The target is the bacterial large ribosomal subunit protein uL29.

Target sequence: MKPLNADQLRRMSLAELQKELDNLRNEQYRARVQKTIGQLKDTDSMRQIRRNIARITTIINEKRREANL

Starting nanobody, numbered sequentially along the chain: QVQLVESGGGSVQAGGSLRLSCAASGYTSSIYIMGWFRQAPGKEREGVAALNWDDGSTYYADSVKGRFTVSLDNAKNTVYLQMNSLKPEDTALYYCAAKLTFTSDPLDPNSMLYWGQGTQVTVSA

Computed backbone of the complex, before any changes:
């Protein structure tokens, strides 16, 4: 999975960023369930999900601070 | 920030072929999955075929395996759907869609971020 570029994320709207964040949190939930029942085969995807969540969350917080100023 | 424009739809007799095109513009370097979805009247939108832009992996609904082929032209930022051996059941409005992040199900329409306007495919018996 290709890492998302921060500059590209900054060009997205808050609505687009929130949609992708919600999708990744759903994928994280599914992966956690699969791990709990011993059926998770792709542990690299969990790392990439976590990484993308962190990047998107950082950019959302930046955009919210900019809008409040 | 990705715009998607479909083309190539039309009417064809059963057993015929069509090739759909979806041209992507804007920040296309961030696309992770791009694919084709369809909606027949009175039915829910369903995934047909998808392609991972990073590694070229392809995914197909069981109903189209062996008949449809998805491919990417990186130089044109265009994804194609070659539809062979078309059946009346393939009649639908066909949409191109894209997303930027990981999914365990590339054919799930609810996970897609960007959508095209759709192109009609009609297959006569």
């Amino acid at each position: 999975m290709k890492p998302l570029n921060a500059d590209q994320l900054r060009r997205m709207s808050l609505a687009e960023l929130q949609k992708e964040l919600d999708n990744l949190r759903n994928e994280q939930y599914r992966a956690r369930v699969q791990k709990t029942i011993g059926q998770l085969k792709d542990t690299d995807s969990m790392r990439q999900i976590r990484r993308n969540i962190a990047r998107i969350t950082t950019i959302i917080n930046e955009k919210r601070r900019e809008a409040n100023l | 920030q990705v715009q998607l424009v479909e083309s190539g739809g039309g009417s064809v007799q059963a057993g015929g072929s069509l090739r759909l095109s979806c041209a992507a513009s804007g920040y296309t370097s961030s696309i992770y999955i791009m694919g084709w979805f369809r909606q027949a009247p009175g039915k829910e939108r369903e995934g047909v075929a998808a392609l991972n832009w990073d590694d070229g992996s392809t995914y197909y609904a069981d109903s189209v395996k062996g008949r449809f082929t998805v491919s990417l032209d990186n130089a044109k930022n265009t994804v194609y759907l070659q539809m062979n051996s078309l059946k009346p059941e393939d009649t639908a409005l066909y949409y191109c869609a894209a997303k930027l992040t990981f999914t365990s199900d590339p054919l799930d329409p609810n996970s897609m971020l960007y959508w095209g306007q759709g192109t009609q495919v009609t297959v006569s018996a």

Nothing here is measured in a lab: structures and outcomes alike are computer predictions.

## Design 1: Y114F

Problem: What is the likely effect of Y114F in the binder's CDR3?

Solution: Likely no real change in predicted binding. Phenylalanine keeps the ring and drops the hydroxyl, but neither version has a reliable pose from which to read contacts. The starting sequence remains the working design, the one each new design must beat.

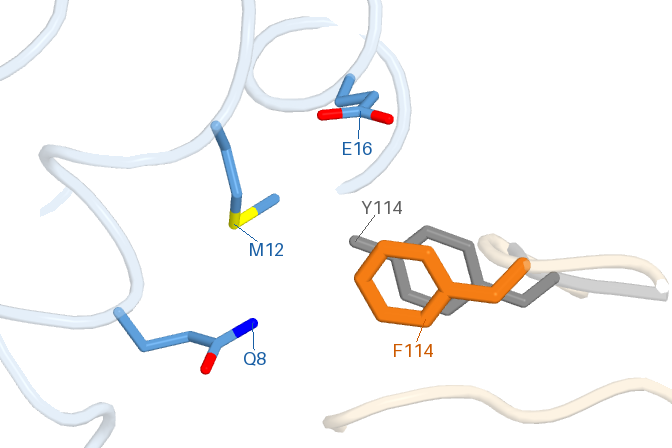
Y114F with target Q8, M12 and E16, showing the old side chain in gray, the new in orange and target residues in blue. Dashes in these pictures mark polar contacts in a single prediction; a bond that most other predictions lack is treated as absent in the text.

## Design 2: K99P, F102Y, N110G, L113F

Problem: After K99P, F102Y, N110G and L113F, all in CDR3, how does the binder compare with the working design?

Solution: It is predicted to bind worse. Proline restricts a backbone and glycine loosens it, but with the pose still uncertain, we cannot trace the loss to any one mutation. We keep none.

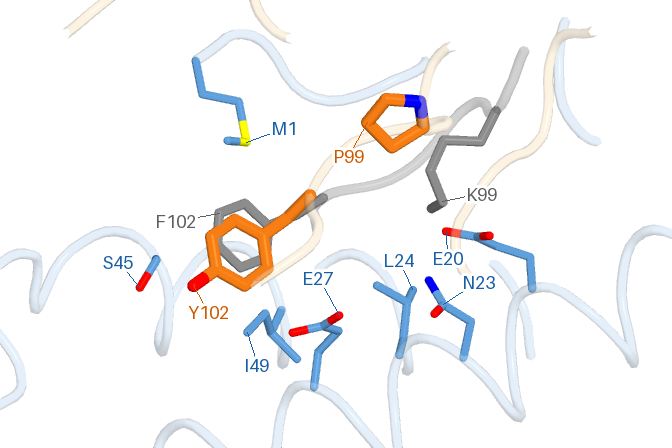
F102Y and K99P with target residues including M1, E20, E27 and I49.

## Design 3: Y114V

Problem: Is predicted binding up, down or flat after Y114V?

Solution: Down, so we discard it. There is again no dependable pose. Since phenylalanine is tolerated and the smaller valine is not, this CDR3 position may favor a ring.

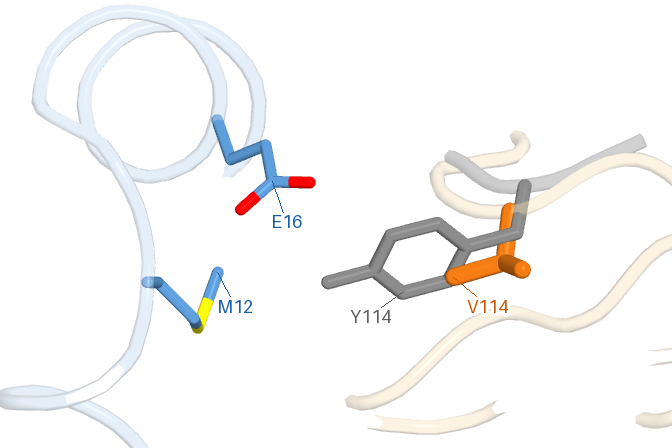
Y114V with target M12 and E16.

## Design 4: F102L, Y114R

Problem: Should we expect F102L and Y114R to leave binding intact, or change it?

Solution: Expect a change for the worse. CDR3 loses two aromatic rings and gains a positive charge, but the model cannot place the binder firmly, so the cause stays open. Both are dropped.

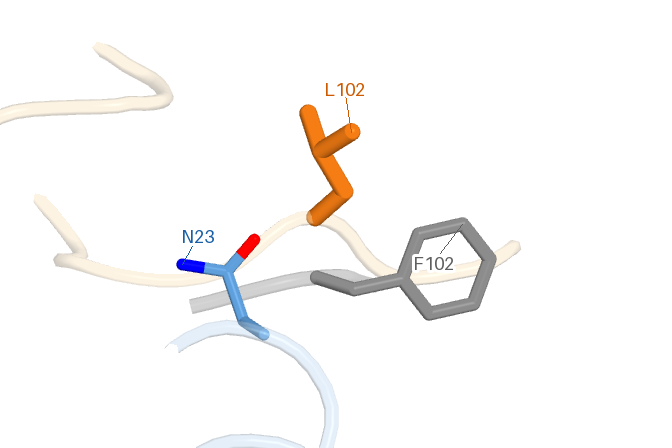
F102L with target N23, the old binder laid onto the new pose.

## Design 5: S29F, L100S, T103A, L113F

Problem: Is S29F in CDR1, with L100S, T103A and L113F in CDR3, an upgrade or a downgrade?

Solution: A predicted downgrade. Two side chains grow and two shrink, and no trustworthy pose tells us which matters. We still work from the starting sequence.

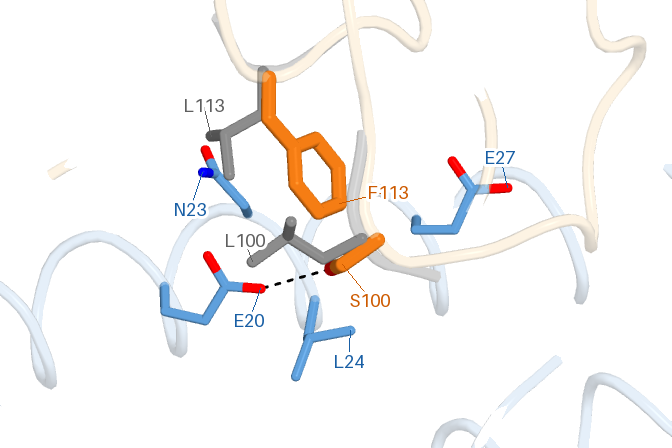
L113F and L100S with target E20, N23, L24 and E27, the old binder laid onto the new pose.

## Design 6: Y32E

Problem: Is Y32E in CDR1 a good idea or a bad one?

Solution: A good one: predicted affinity rises. A credible pose now appears, with E32 lying against target M1 and K2 and hydrogen bonding to the K2 backbone. An acidic side chain plausibly suits this positively charged start of the target chain. This becomes the working design.

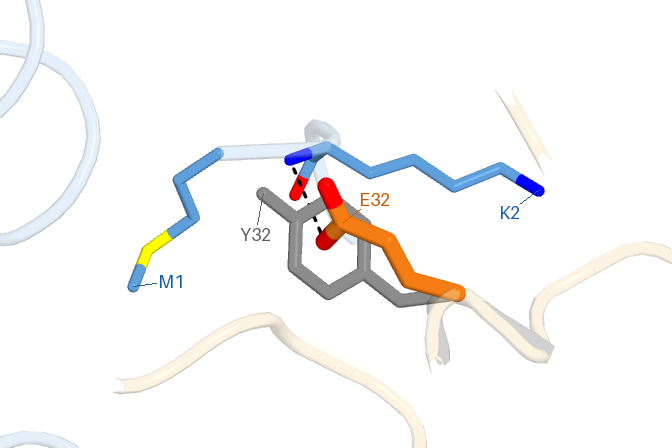
Y32E with target M1 and K2.

## Design 7: L100H

Problem: What is the likely effect of L100H in CDR3?

Solution: A predicted loss in binding. Leucine rests against target L4 and M12. Histidine keeps M12, touches E20 and hydrogen bonds to Q8, but gives up L4, while binder T101 loses target M1. A polar ring seems a poor match for this greasy patch, so leucine stays.

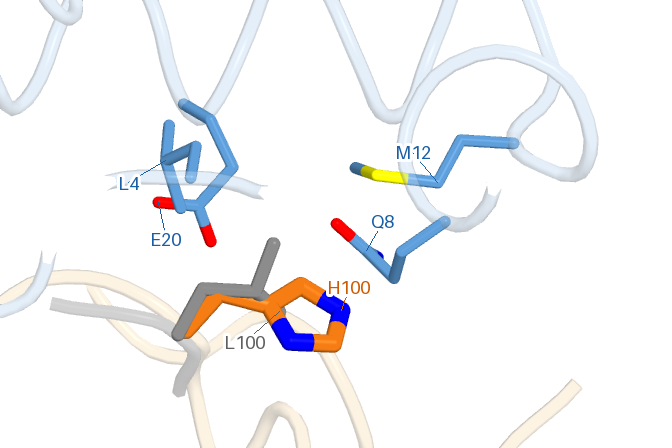
L100H with target L4, Q8, M12 and E20.

## Design 8: Y27R

Problem: Following Y27R in CDR1, how does the binder compare with the working design?

Solution: It is modelled to bind worse. Tyrosine lies against target Q8 and R11, whereas arginine keeps only R11, bringing two positive charges together. Repulsion is a plausible cause, and binder E32 and S104 also lose hydrogen bonds to target K2 and E27. We keep tyrosine.

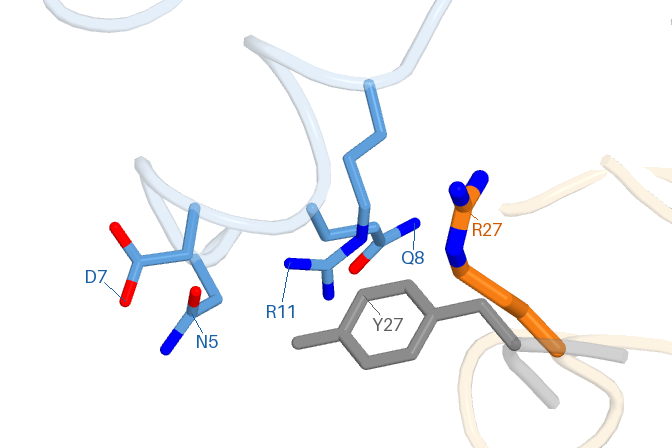
Y27R with target N5, D7, Q8 and R11.

## Design 9: I31F, D105Q

Problem: Up, down or flat: predicted binding after I31F in CDR1 and D105Q in CDR3?

Solution: Up. I31 only grazes target K2, while F31 makes a backbone hydrogen bond to it. D105 has no lasting contact, while Q105 leans on target R30 and hydrogen bonds to it. Either could explain the gain, and both join the working design.

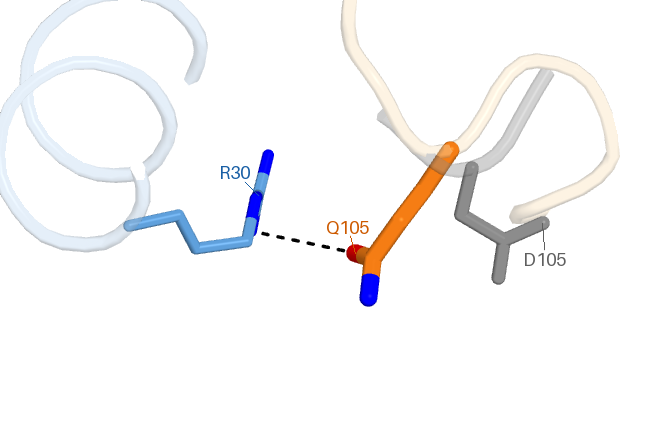
D105Q with target R30.

## Design 10: T101A, S111D

Problem: Should we expect T101A and S111D in CDR3 to preserve binding or alter it?

Solution: Expect it to become far worse. T101 touches target M1, L4 and L24 and hydrogen bonds to E20. Alanine retains only L24 and a backbone bond to E20. D111 keeps serine's backbone bond to target N23 but puts a negative charge near E27. Lost packing and repulsion may both contribute, and we keep neither mutation.

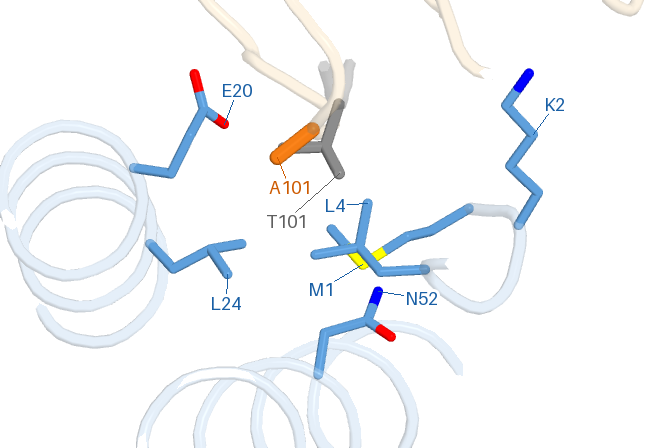
T101A with target residues including M1, L4, E20 and L24.

## Design 11: S104N, S111N

Problem: Are S104N and S111N in CDR3 an upgrade or a downgrade?

Solution: A large predicted downgrade. S104 hydrogen bonds to target E27 and R30, and the S111 backbone to N23. With two asparagines, the model no longer settles on a pose. The longer side chains may not fit against the helix, though we cannot say which is responsible. Both serines stay.

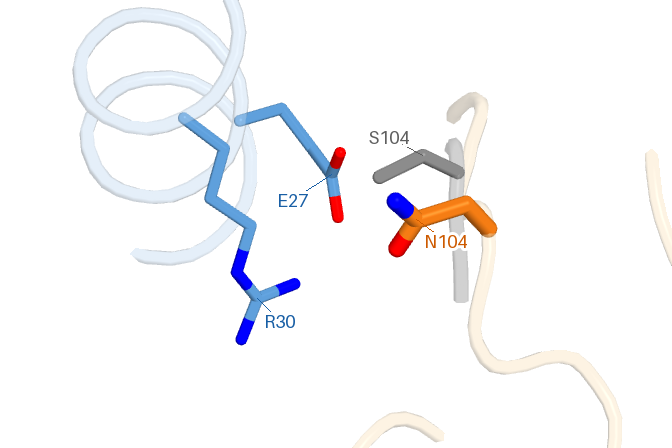
S104N with target E27 and R30.

## Design 12: T103S

Problem: Is T103S in CDR3 a good or bad idea for binding?

Solution: Good: computed affinity rises. Threonine merely brushes target E27 and R30, while serine hydrogen bonds to E27, perhaps because its hydroxyl turns more freely without the methyl group. Binder D54 and L100 also gain hydrogen bonds to target M1 and E20, although E32 stops resting on K2. We carry S103 forward.

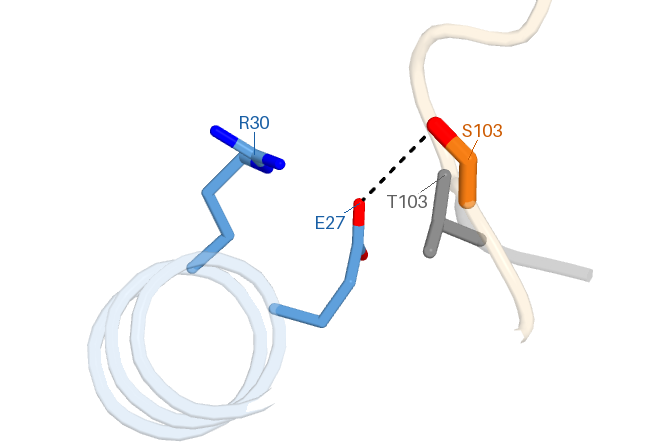
T103S with target E27 and R30.

## Design 13: Y27L, S103D

Problem: What is the likely effect of Y27L in CDR1 with S103D in CDR3?

Solution: Binding is predicted to weaken. Leucine hardly reaches target R11, where tyrosine covers both Q8 and R11. D103 gains a salt bridge with target R30, but trades serine's hydrogen bond to E27 for a meeting of like charges. That repulsion or the lost ring may outweigh the bridge. We drop both.

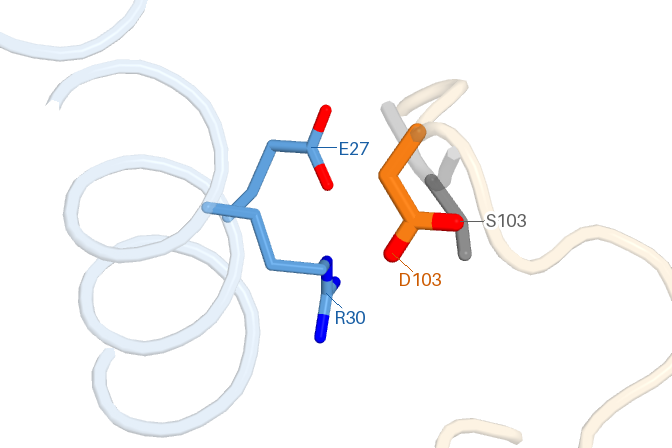
S103D with target E27 and R30.

## Design 14: Y27F, L100F, N110D, S111P

Problem: With Y27F in CDR1 and L100F, N110D and S111P in CDR3, how does the binder compare with the working design?

Solution: It is predicted to bind far better. Yet F27 only skims target Q8, and F100 keeps leucine's contacts with Q8, M12 and E20 but loses L4. D110 and P111 preserve backbone bonds to target K19 and N23, with proline perhaps stiffening the loop.

The new contacts lie elsewhere: binder T28 engages target Q8 and R11, and S29 meets N5, even as binder K99 loses its salt bridge with target E20. CDR1 may simply sit better. This design cannot divide the credit, and all four mutations go forward.

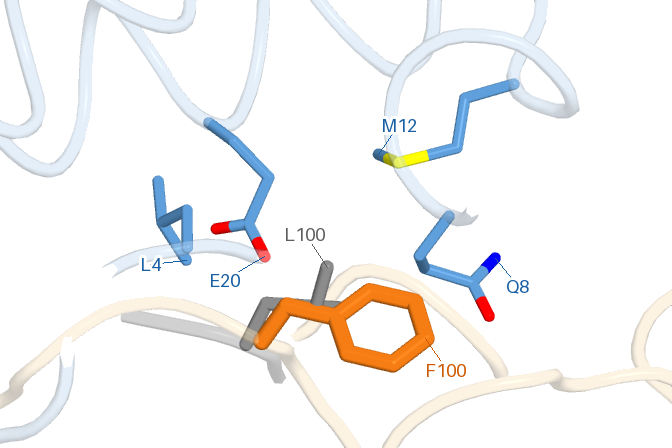
L100F with target L4, Q8, M12 and E20.

## Design 15: S30K, Y114H

Problem: Is computed binding up, down or flat after S30K in CDR1 and Y114H in CDR3?

Solution: Down. S30 hydrogen bonds to target K2, whereas lysine scarcely touches it, and binder D54 loses its salt bridge to K2. Y114 rests on target E16 and hydrogen bonds to it, whereas the shorter histidine makes only glancing contact. Either loss could matter, and neither mutation stays.

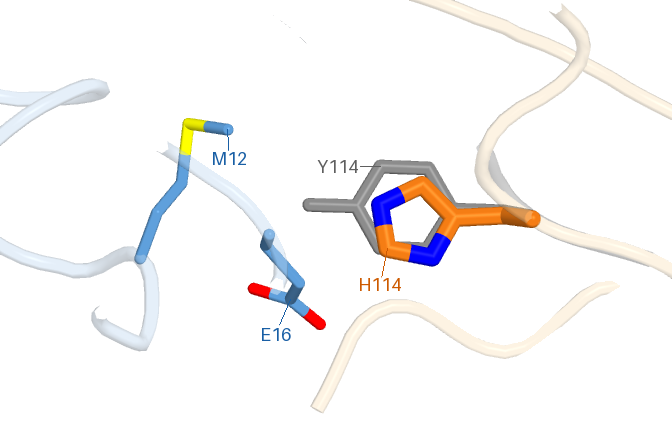
Y114H with target M12 and E16.

## Design 16: F100G, S104N, Q105Y, P111W

Problem: Should we expect F100G, S104N, Q105Y and P111W in CDR3 to leave binding intact?

Solution: No, predicted binding is far worse, and the pose becomes unreliable. Glycine removes the ring lying on target Q8 and M12. Larger residues replace S104 and P111, which bond to target E27 and N23, and Q105, by now only lightly engaged. S104N has accompanied a lost pose before, but is never tested alone. We discard all four.

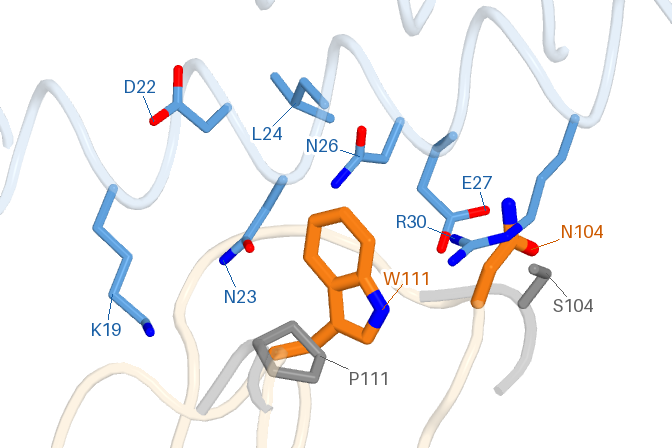
P111W and S104N with target residues including N23, E27 and R30, the variant laid onto the earlier design's pose.

## Design 17: F100L

Problem: Is F100L, restoring the original CDR3 residue, an upgrade or a downgrade?

Solution: A large predicted downgrade. Both residues touch target Q8 and M12 and make a backbone bond to E20, so local contacts do not explain it. However, binder T28 loses its hydrogen bonds to target Q8 and S29 leaves N5, while binder K99 regains its salt bridge with E20. This single reversal shows that F100 matters here, perhaps by holding CDR1 in place. Phenylalanine stays.

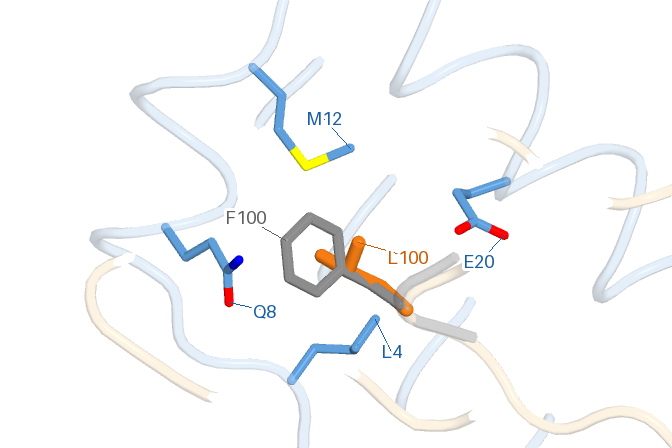
F100L with target L4, Q8, M12 and E20.

## What the target wants

The best overall is design 14, carrying Y27F, I31F, Y32E, L100F, T103S, D105Q, N110D and S111P. It has a confident modelled interface and is predicted to bind far better than the start.

Final sequence: QVQLVESGGGSVQAGGSLRLSCAASGFTSSFEIMGWFRQAPGKEREGVAALNWDDGSTYYADSVKGRFTVSLDNAKNTVYLQMNSLKPEDTALYYCAAKFTFSSQPLDPDPMLYWGQGTQVTVSA

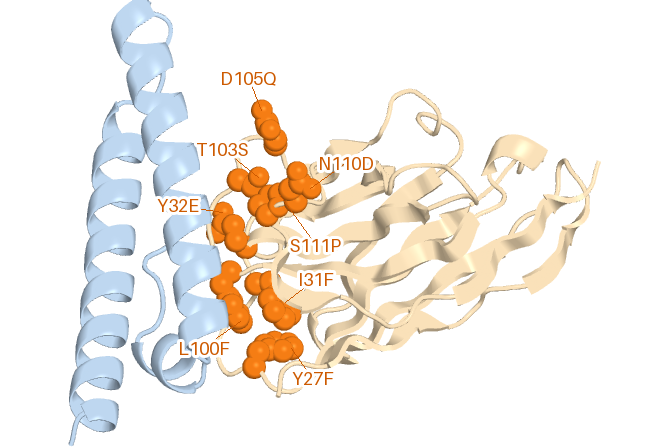
The final complex, with the target pale blue, the binder pale orange and side chains that differ from the start as orange spheres.

The predictions favor a CDR3 that covers the target's nonpolar patches: F100 on Q8 and M12, T101 on L4 and L24, and F102 on M1 and I49. Along the neighboring target helix, they favor hydroxyl groups facing glutamates, with T101 bonding to E20, S104 to E27 and Y114 to E16. Binder L113 adds packing, while D110 and P111 reach target K19 and N23 through their backbones.

Near the start of the target chain, small polar binder residues suit the model: T28 and S29 at Q8, and S30 at K2, which also pairs with acidic D54 in CDR2. Y32E and T103S each improve predicted binding alone, though neither residue is among the main final contacts.

The predictions disfavor leucine or histidine at binder position 100, valine at 114, and arginine at 27 beside target R11. On weaker evidence from combined mutations, they also disfavor shrinking T101, enlarging S104, lysine at 30, and acids at 103 or 111 near target E27.